Replacements in a minibinder against a Caulobacter response regulator

The target is a response regulator from Caulobacter, possibly a single domain of it, with the sequence MARILIVDDDELLRQVYASALDGAGHYTEEAEHGGRAIEKLERVAFDLVLIDLLMPVREGIETIMEVKRRWPSVKVIAVSAGAGRLHPGTLLDLASGLGADETLMKPASRDVLLTSVARQLRE

The starting minibinder has the sequence SDDEDDEEEREQLKLLVRMITTLLELAKKMDPDDEDDRKMKKKLVKLARKFYKELKKSKDEYAKIMAKILIKMFEEVLN

Predicted starting complex, target first:
């Protein structure tokens, strides 16, 4: 299984994601913002980062870019709430342009989350 | 048509503007002497243009005002 970092300012959502991933046999750590995420990445090797793209959006963008620059082998799944005229396709384009490996809509169901993580860890 | 739909639309436009301004500010910080930064700048500007086109579709007064301001930011990044 893998070591996964969950980056989101929503504590309840982080706990839901952590519970799902722990139940699938992954090791998880949490960060409430991008700065803390970078500190953890500097200390411990992770296989995947699950990150809120709109956390706030400047910090989400900056964190994705920094993770892919400094740890290019770490997989990044960007999670975002839908935004009306900013349909998932638009947010996927942003995440892909920043280097994210996959984007999920918030809230992601357990099955969607686990399937996406498994896909990224196989690649 | 209720106030909830109009308020949500304005919040979406604000998010779109924050995305565009963030991309342009990061693009402006890219080191022109670094090859990776030049490539990243091109990607950031391309994304910002894509989102700018979405902003320009709106008839909302906020979107119109911000579109004019953003033209200046594009000029600064590209020069």

Every structure and every effect on binding described here is a computational prediction, not a measurement.

(1) The mutant K43A+F51L+K57T is expected to leave affinity about unchanged, and the starting design remains the current lead. All three positions lie in the binder's second helix, where Phe51 rests on the target's Thr90 and Leu94, Lys43 only grazes Gly97, and Lys57 has no stable partner. The mutant cannot be placed reliably on the target, so its new contacts are unknown.

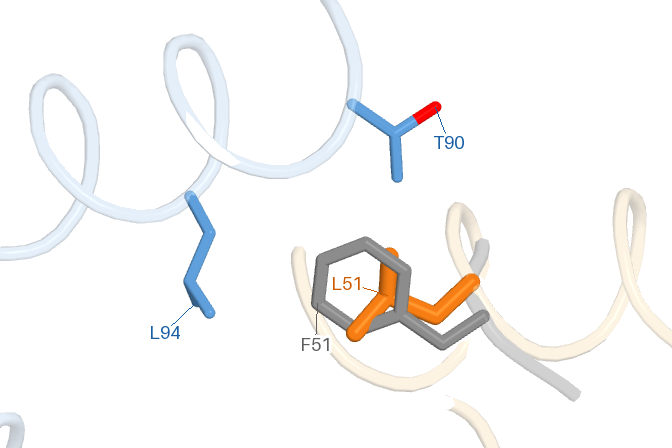
F51L beside the target's Thr90 and Leu94, with the old side chain in gray, the new one in orange and target residues in blue. Each close-up shows one of several predicted models, with close polar atoms joined by dashes; the discussion ignores those that don't recur across predictions.

(2) For E8A, the predicted effect is neutral, and the replacement is not kept. Glu8, in the binder's first helix, has no persistent contact with the target, so there is probably little to lose. The position of Ala8 in the complex is uncertain.

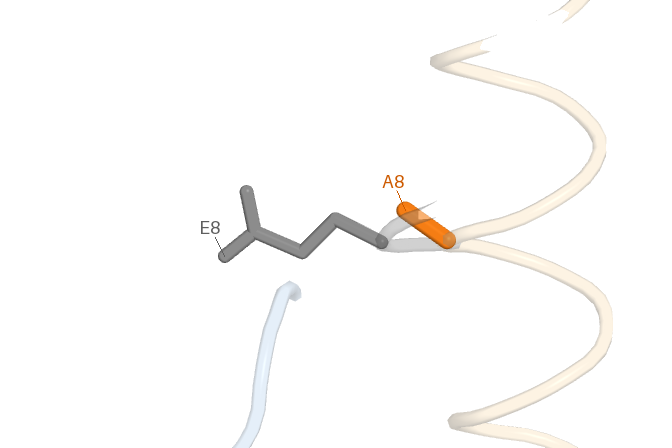
E8A, with no target residue near enough to be drawn.

(3) E25L+K50R is expected to reduce affinity. The binder's Glu25 forms a salt bridge with the target's Arg58, and its Lys50 forms another with Asp93. Arginine retains the charge at position 50, whereas leucine cannot pair with Arg58, making E25L the likelier cause. The mutant has no dependable binding geometry with which to check this.

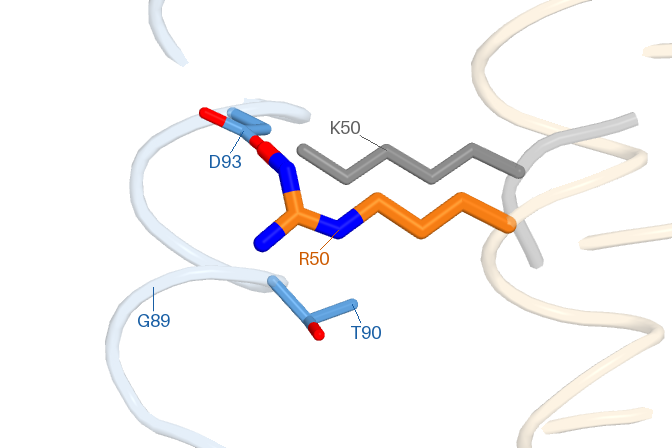
K50R with the target's Gly89, Thr90 and Asp93.

(4) L15Y+L23V+E25N comes out behind in the prediction. In the current lead, Leu15 lies against the target's Leu54 and Val57, and Leu23 against Leu94. The mutant enlarges one hydrophobic side chain, shortens the other and removes the charge facing Arg58. Any of these could matter, and the modelled complex is too uncertain to separate them.

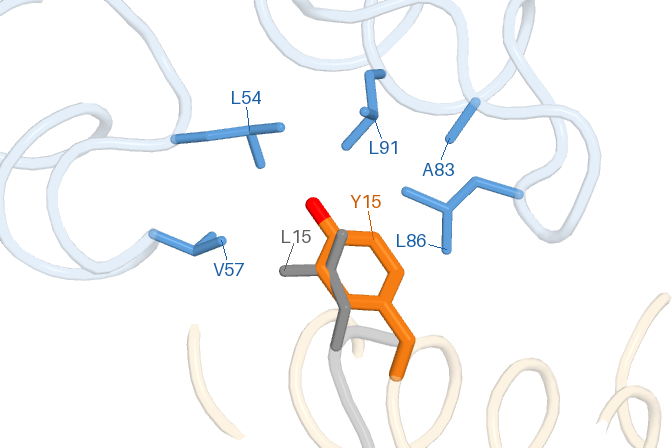
L15Y among the target's Leu54, Val57, Ala83, Leu86 and Leu91.

(5) Q12A is expected to enhance affinity and becomes the current lead. Gln12, in the first helix, lies against Ala83 and Gly84 in a target loop, while Ala12 meets Leu86 of the same loop. The binder also gains contacts from Glu9 to Arg85 and from Arg18 to Val57. A methyl group in place of a long polar side chain plausibly lets the helix settle more closely against the loop.

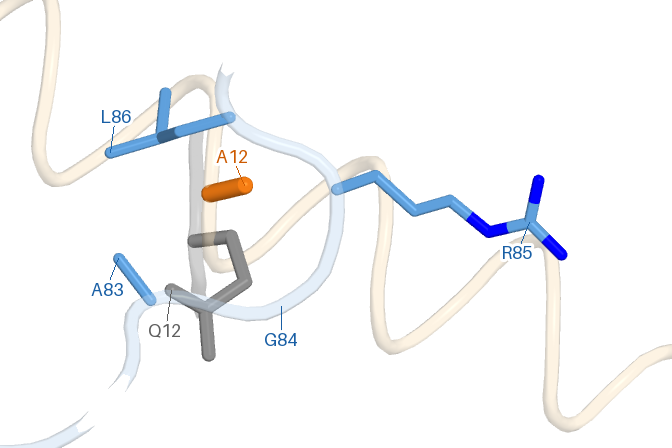
Q12A beside the target's Ala83, Gly84, Arg85 and Leu86.

(6) The predicted effect of E25K is negative. This single replacement removes the salt bridge to the target's Arg58 and puts a like charge in its place. Although no trustworthy complex is obtained, the result suggests that the binder benefits from an acid at position 25.

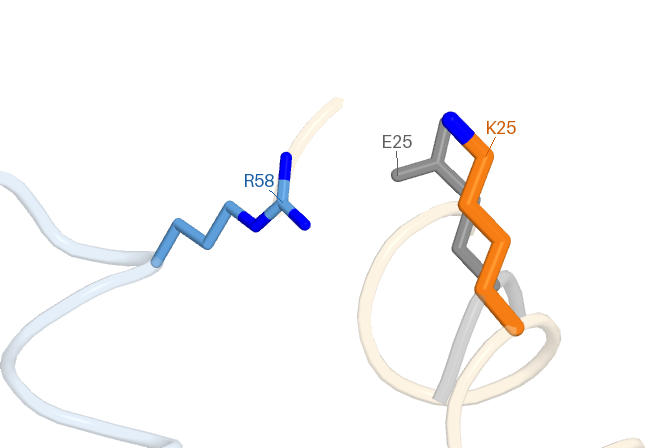
E25K opposite the target's Arg58.

(7) E9D+M19F+L26M is inferior by the score. Along the binder's first helix, Glu9 touches the target's Arg85, Met19 sits among Val57, Leu91 and Leu94, and Leu26 meets Glu62. A rigid phenyl ring may fit the hydrophobic patch less well than methionine, and aspartate has less reach than glutamate. Both explanations are tentative, since the mutant's placement is unresolved.

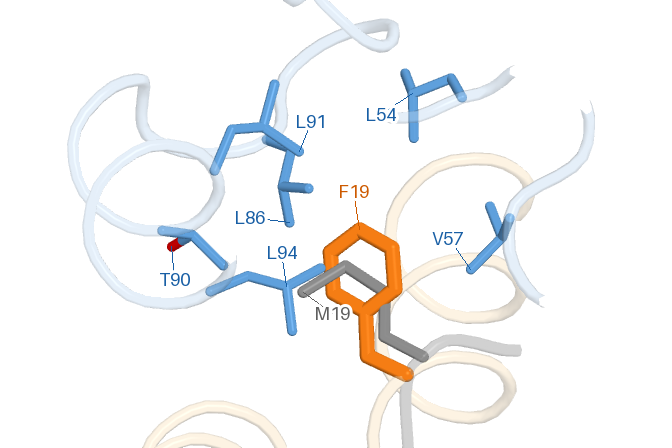
M19F with the target's Leu54, Val57, Leu86, Thr90, Leu91 and Leu94.

(8) L26F+L44F+F51M is expected to hurt binding. Two aromatic rings replace the binder leucines that touch the target's Glu62 and Met65, while the ring covering Thr90, Asp93 and Leu94 is removed. This redistribution of bulk may spoil the fit, but no reliable model shows where.

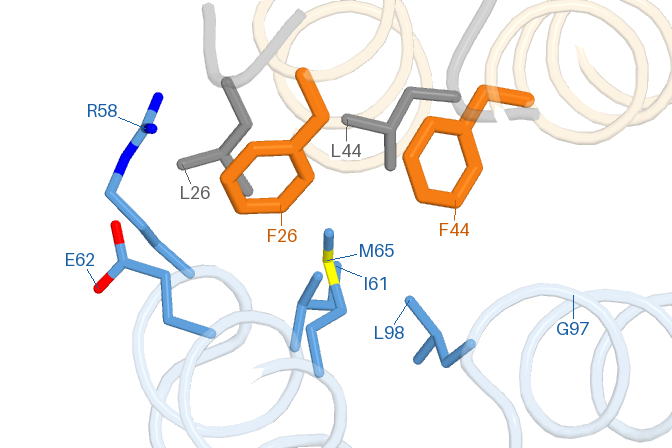
L26F and L44F near the target's Arg58, Ile61, Glu62, Met65, Gly97 and Leu98.

(9) With A12E+F51Y+E54Q, predicted affinity falls. The binder's Ala12, which touches the target's Leu86, becomes long and charged, plausibly undoing the benefit of Q12A. Position 51 also gains a hydroxyl near Thr90, Asp93 and Leu94, while the binder's Glu54 has only a glancing contact with His87 to lose. The new contacts cannot be established.

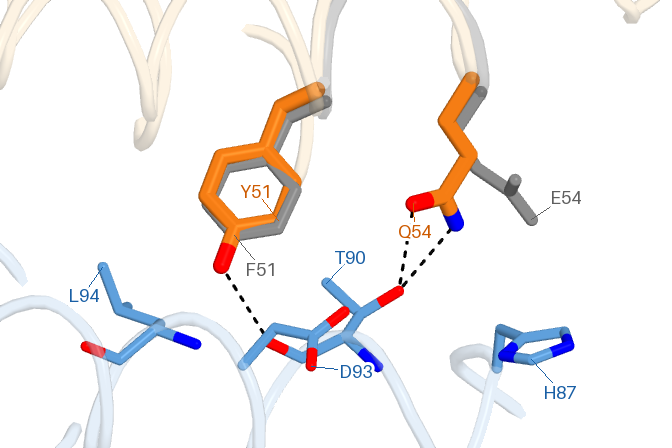
F51Y and E54Q with the target's His87, Thr90, Asp93 and Leu94.

(10) L23M+E25K+K43A comes out far behind in the prediction and yields no credible binding geometry. The charge reversal opposite the target's Arg58 costs less on its own, so the other replacements seem to add to the damage. Of these, L23M is the stronger suspect, because the binder's Leu23 lies against Leu94 whereas Lys43 hardly reaches Gly97.

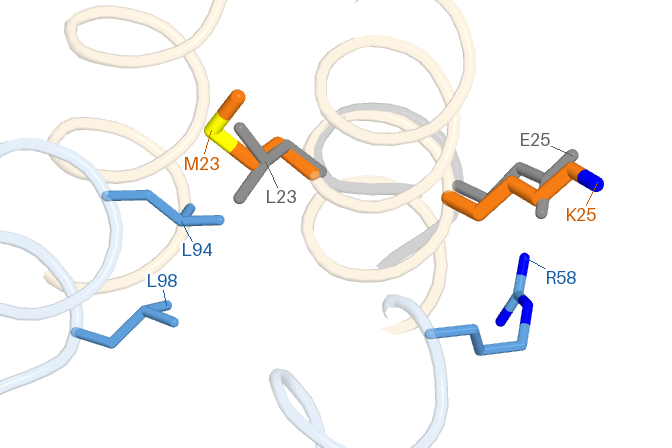
L23M and E25K, laid onto the earlier design's pose, with the target's Arg58, Leu94 and Leu98.

(11) The predicted effect of E8A+R18T+M19I is positive, and all three replacements enter the current lead. Ala8 brushes the target's Arg85, Thr18 keeps the contact with Val57, and Ile19 retains Val57 and Leu94 while giving up Leu91. Elsewhere the binder's Glu9 stops packing against Arg85, Phe51 leaves Asp93, and Lys29 no longer sits near the like charge of Arg58. Less positive charge around Arg58 may help, as may the compact isoleucine. E8A alone is neutral on the starting design, which points toward positions 18 and 19 without distinguishing between them.

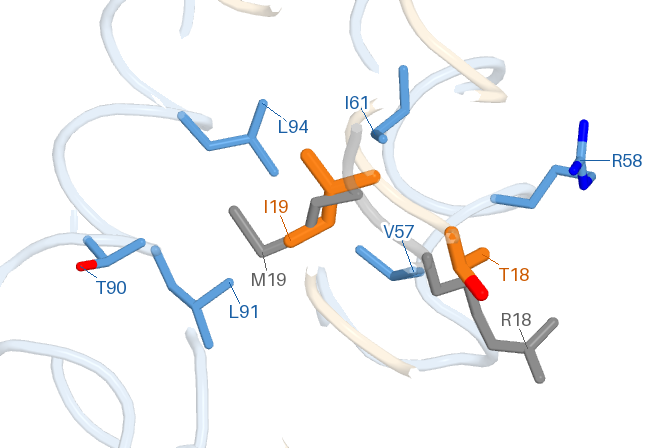
M19I and R18T with the target's Val57, Arg58, Ile61, Thr90, Leu91 and Leu94.

(12) L26H+E54L is superior by the score and is carried forward. Like the leucine before it, the binder's His26 lies against the target's Glu62 and Met65, but it adds a hydrogen bond to Glu62, which an aliphatic side chain cannot offer. In the second helix, the binder's new Leu54 reaches Thr90, where glutamate had no lasting contact. Either gain could outweigh the loss of contact between the binder's Met40 and the target's Met65.

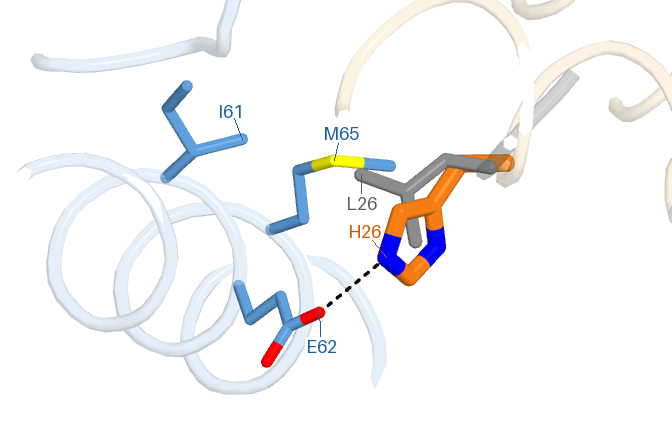
L26H beside the target's Ile61, Glu62 and Met65.

(13) E9Q+E25A+H26V is expected to reduce affinity. The binder's Glu9 forms a salt bridge with the target's Arg85 in the current lead, and Gln9 merely touches that residue. Ala25 loses Arg58 altogether, and Val26 keeps Met65 but not the hydrogen bond to Glu62. The binder's Met40 regains Met65, which apparently does not make up for the lost polar interactions.

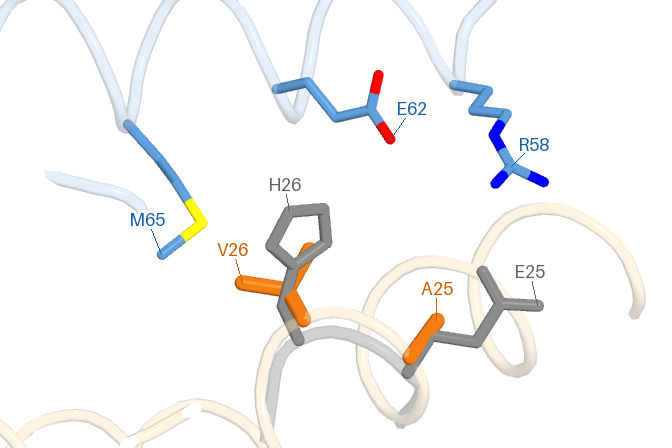
H26V and E25A with the target's Arg58, Glu62 and Met65.

(14) For L15I+I19Q, the predicted effect is strongly negative. In the current lead, Leu15 contacts the target's Leu54, Val57 and Leu86, and Ile19 contacts Val57, Ile61 and Leu94. Burying a polar amide among these hydrocarbon side chains is the most plausible cause. The mutant cannot be positioned with confidence, however, and the altered branching at position 15 may also contribute.

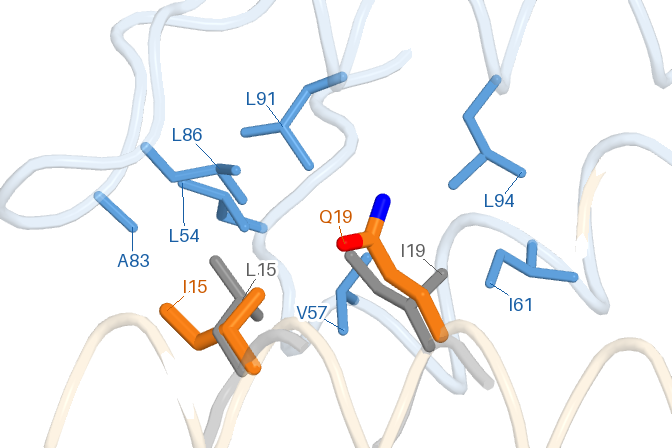
L15I and I19Q among the target's Leu54, Val57, Ile61, Ala83, Leu86, Leu91 and Leu94.

(15) L15V comes out ahead in the prediction and becomes the current lead. The shorter side chain gives up the target's Leu54 and Val57, keeps Leu86 and picks up Ala83. New contacts also appear from the binder's Ala8 to Gly84, Glu11 to Ala83 and Thr18 to Arg58. As at position 12, removing bulk seems to let the first helix lie closer to the target loop.

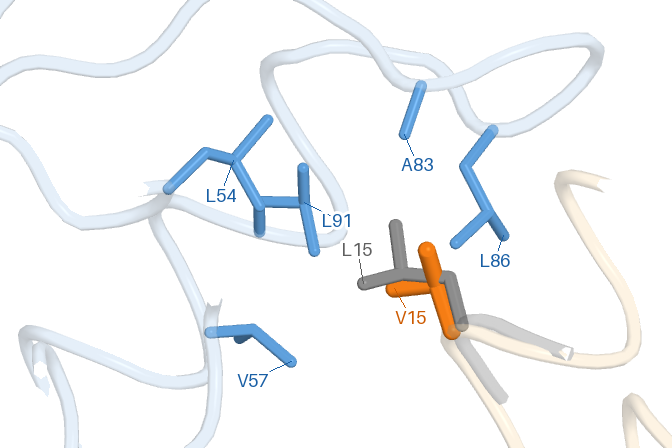
L15V with the target's Leu54, Val57, Ala83, Leu86 and Leu91.

(16) D5N makes no appreciable predicted difference and is not retained. Asp5, near the start of the binder's first helix, forms a salt bridge with the target's Arg85, which Asn5 only skims. The binder's Ala8 gains contact with Arg85 instead. This peripheral salt bridge therefore appears dispensable.

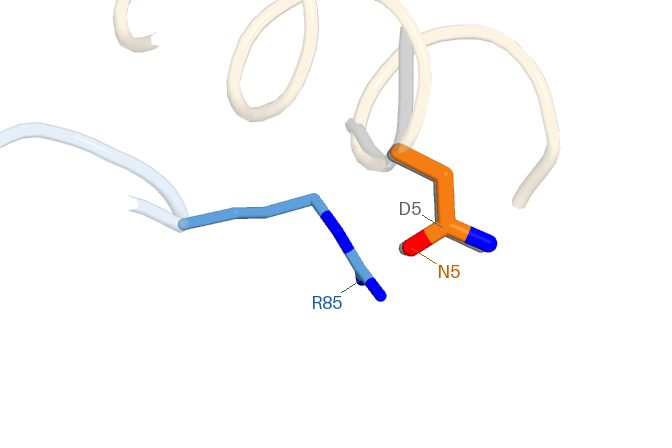
D5N next to the target's Arg85.

(17) A8I+L23Y+L47T is expected to hurt binding severely. Larger side chains replace the binder's Ala8, against the target's Gly84, and Leu23, against Leu94, while a small polar one replaces Leu47 over Gly97. Crowding at the first two sites and lost hydrophobic cover at the third are all possible, but there is no reliable complex to confirm them.

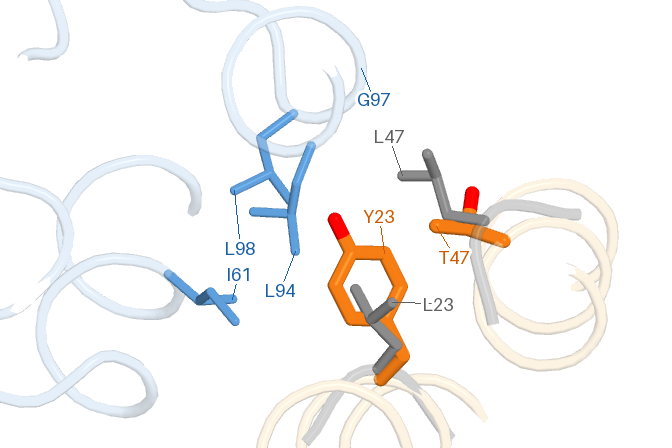
L23Y and L47T with the target's Ile61, Leu94, Gly97 and Leu98.

(18) L16Y+L23R is far inferior by the score. The binder's Leu16 and Leu23 meet the target's Leu86 and Leu94, respectively. A bulky phenol and a charged guanidinium group are probably poor substitutes in these leucine pairs. The mutant's own contacts are undetermined, and neither replacement can be singled out.

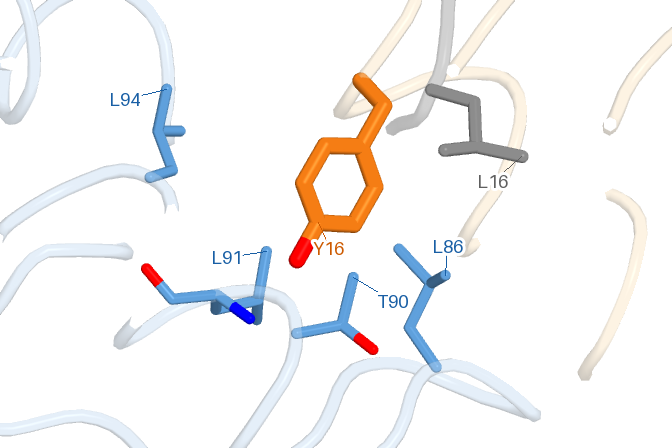
L16Y, laid onto the earlier design's pose, with the target's Leu86, Thr90, Leu91 and Leu94.

(19) D5E+I20V+L78E is expected to help binding and is adopted. Glu5 has only a marginal contact with the target's Arg85, in place of the salt bridge made by Asp5. The binder's position 20, in the first helix, and position 78, in the third, have no consistent target contact before or after. The contacts do not account for this gain.

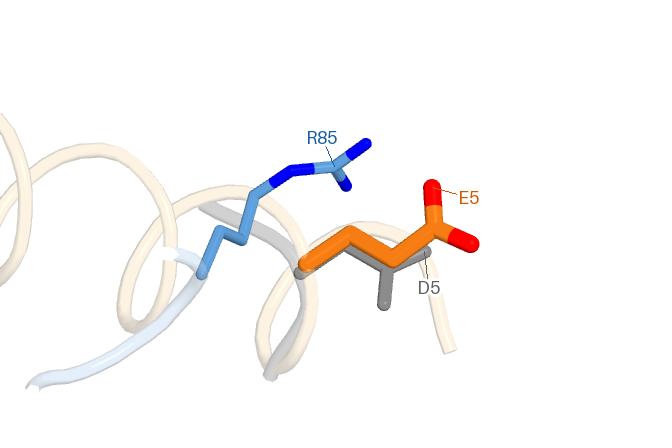
D5E near the target's Arg85.

This last mutant is the best design overall and comes out far ahead of the start in the prediction, with a confidently modelled interface. It carries D5E+E8A+Q12A+L15V+R18T+M19I+I20V+L26H+E54L+L78E, giving the sequence SDDEEDEAEREALKVLVTIVTTLLEHAKKMDPDDEDDRKMKKKLVKLARKFYKLLKKSKDEYAKIMAKILIKMFEEVEN

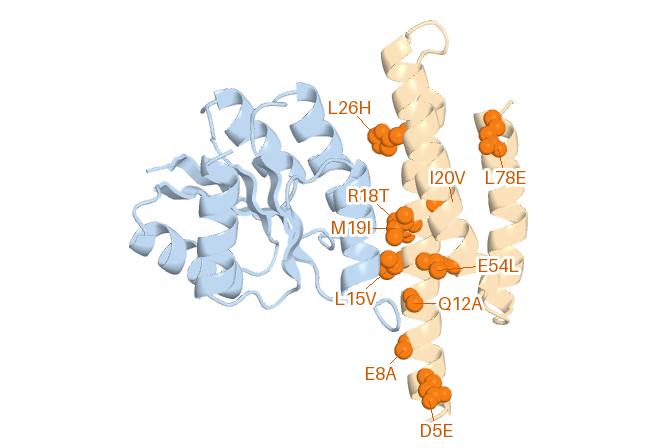
The whole final complex, with the target in pale blue, the binder in pale orange and side chains that differ from the start as orange spheres.

Against this target, the predictions favor a first helix that presents small side chains to the loop from Ala83 to Leu86. The binder's Ala12 and Val15 have the clearest support, each improving predicted affinity as a single replacement. Ala8 also lies against the loop, where its backbone forms a hydrogen bond with that of Arg85.

In the middle of the interface, the predictions favor retaining hydrophobic side chains: the binder's Leu16 on the target's Leu86, and Ile19 and Leu23 on Leu94, with Ile19 also meeting Val57. Beside them, Thr18 and Thr22 cover the target's Val57, Arg58 and Ile61. The binder's second helix contributes Leu44 on Met65, Leu47 on Gly97 and Leu98, and Phe51 on Thr90 and Leu94. The contact of the binder's Leu54 with Thr90 does not persist in the final model.

Around this core, the favored design has complementary polar groups. An acid at binder position 25, facing the target's Arg58, is the best supported, since every mutant lacking it is predicted to bind less well. The binder's Glu9 pairs with Arg85, Lys50 pairs with Asp93, and His26 forms a hydrogen bond to Glu62, whereas the salt bridge from position 5 seems optional.

The predictions argue against a positive charge at binder position 25, large side chains facing the target loop, a polar or aromatic residue at position 19, and any of the tested replacements for Leu23. Only the first of these is tested in isolation, and the others remain inferences from mutants with several replacements.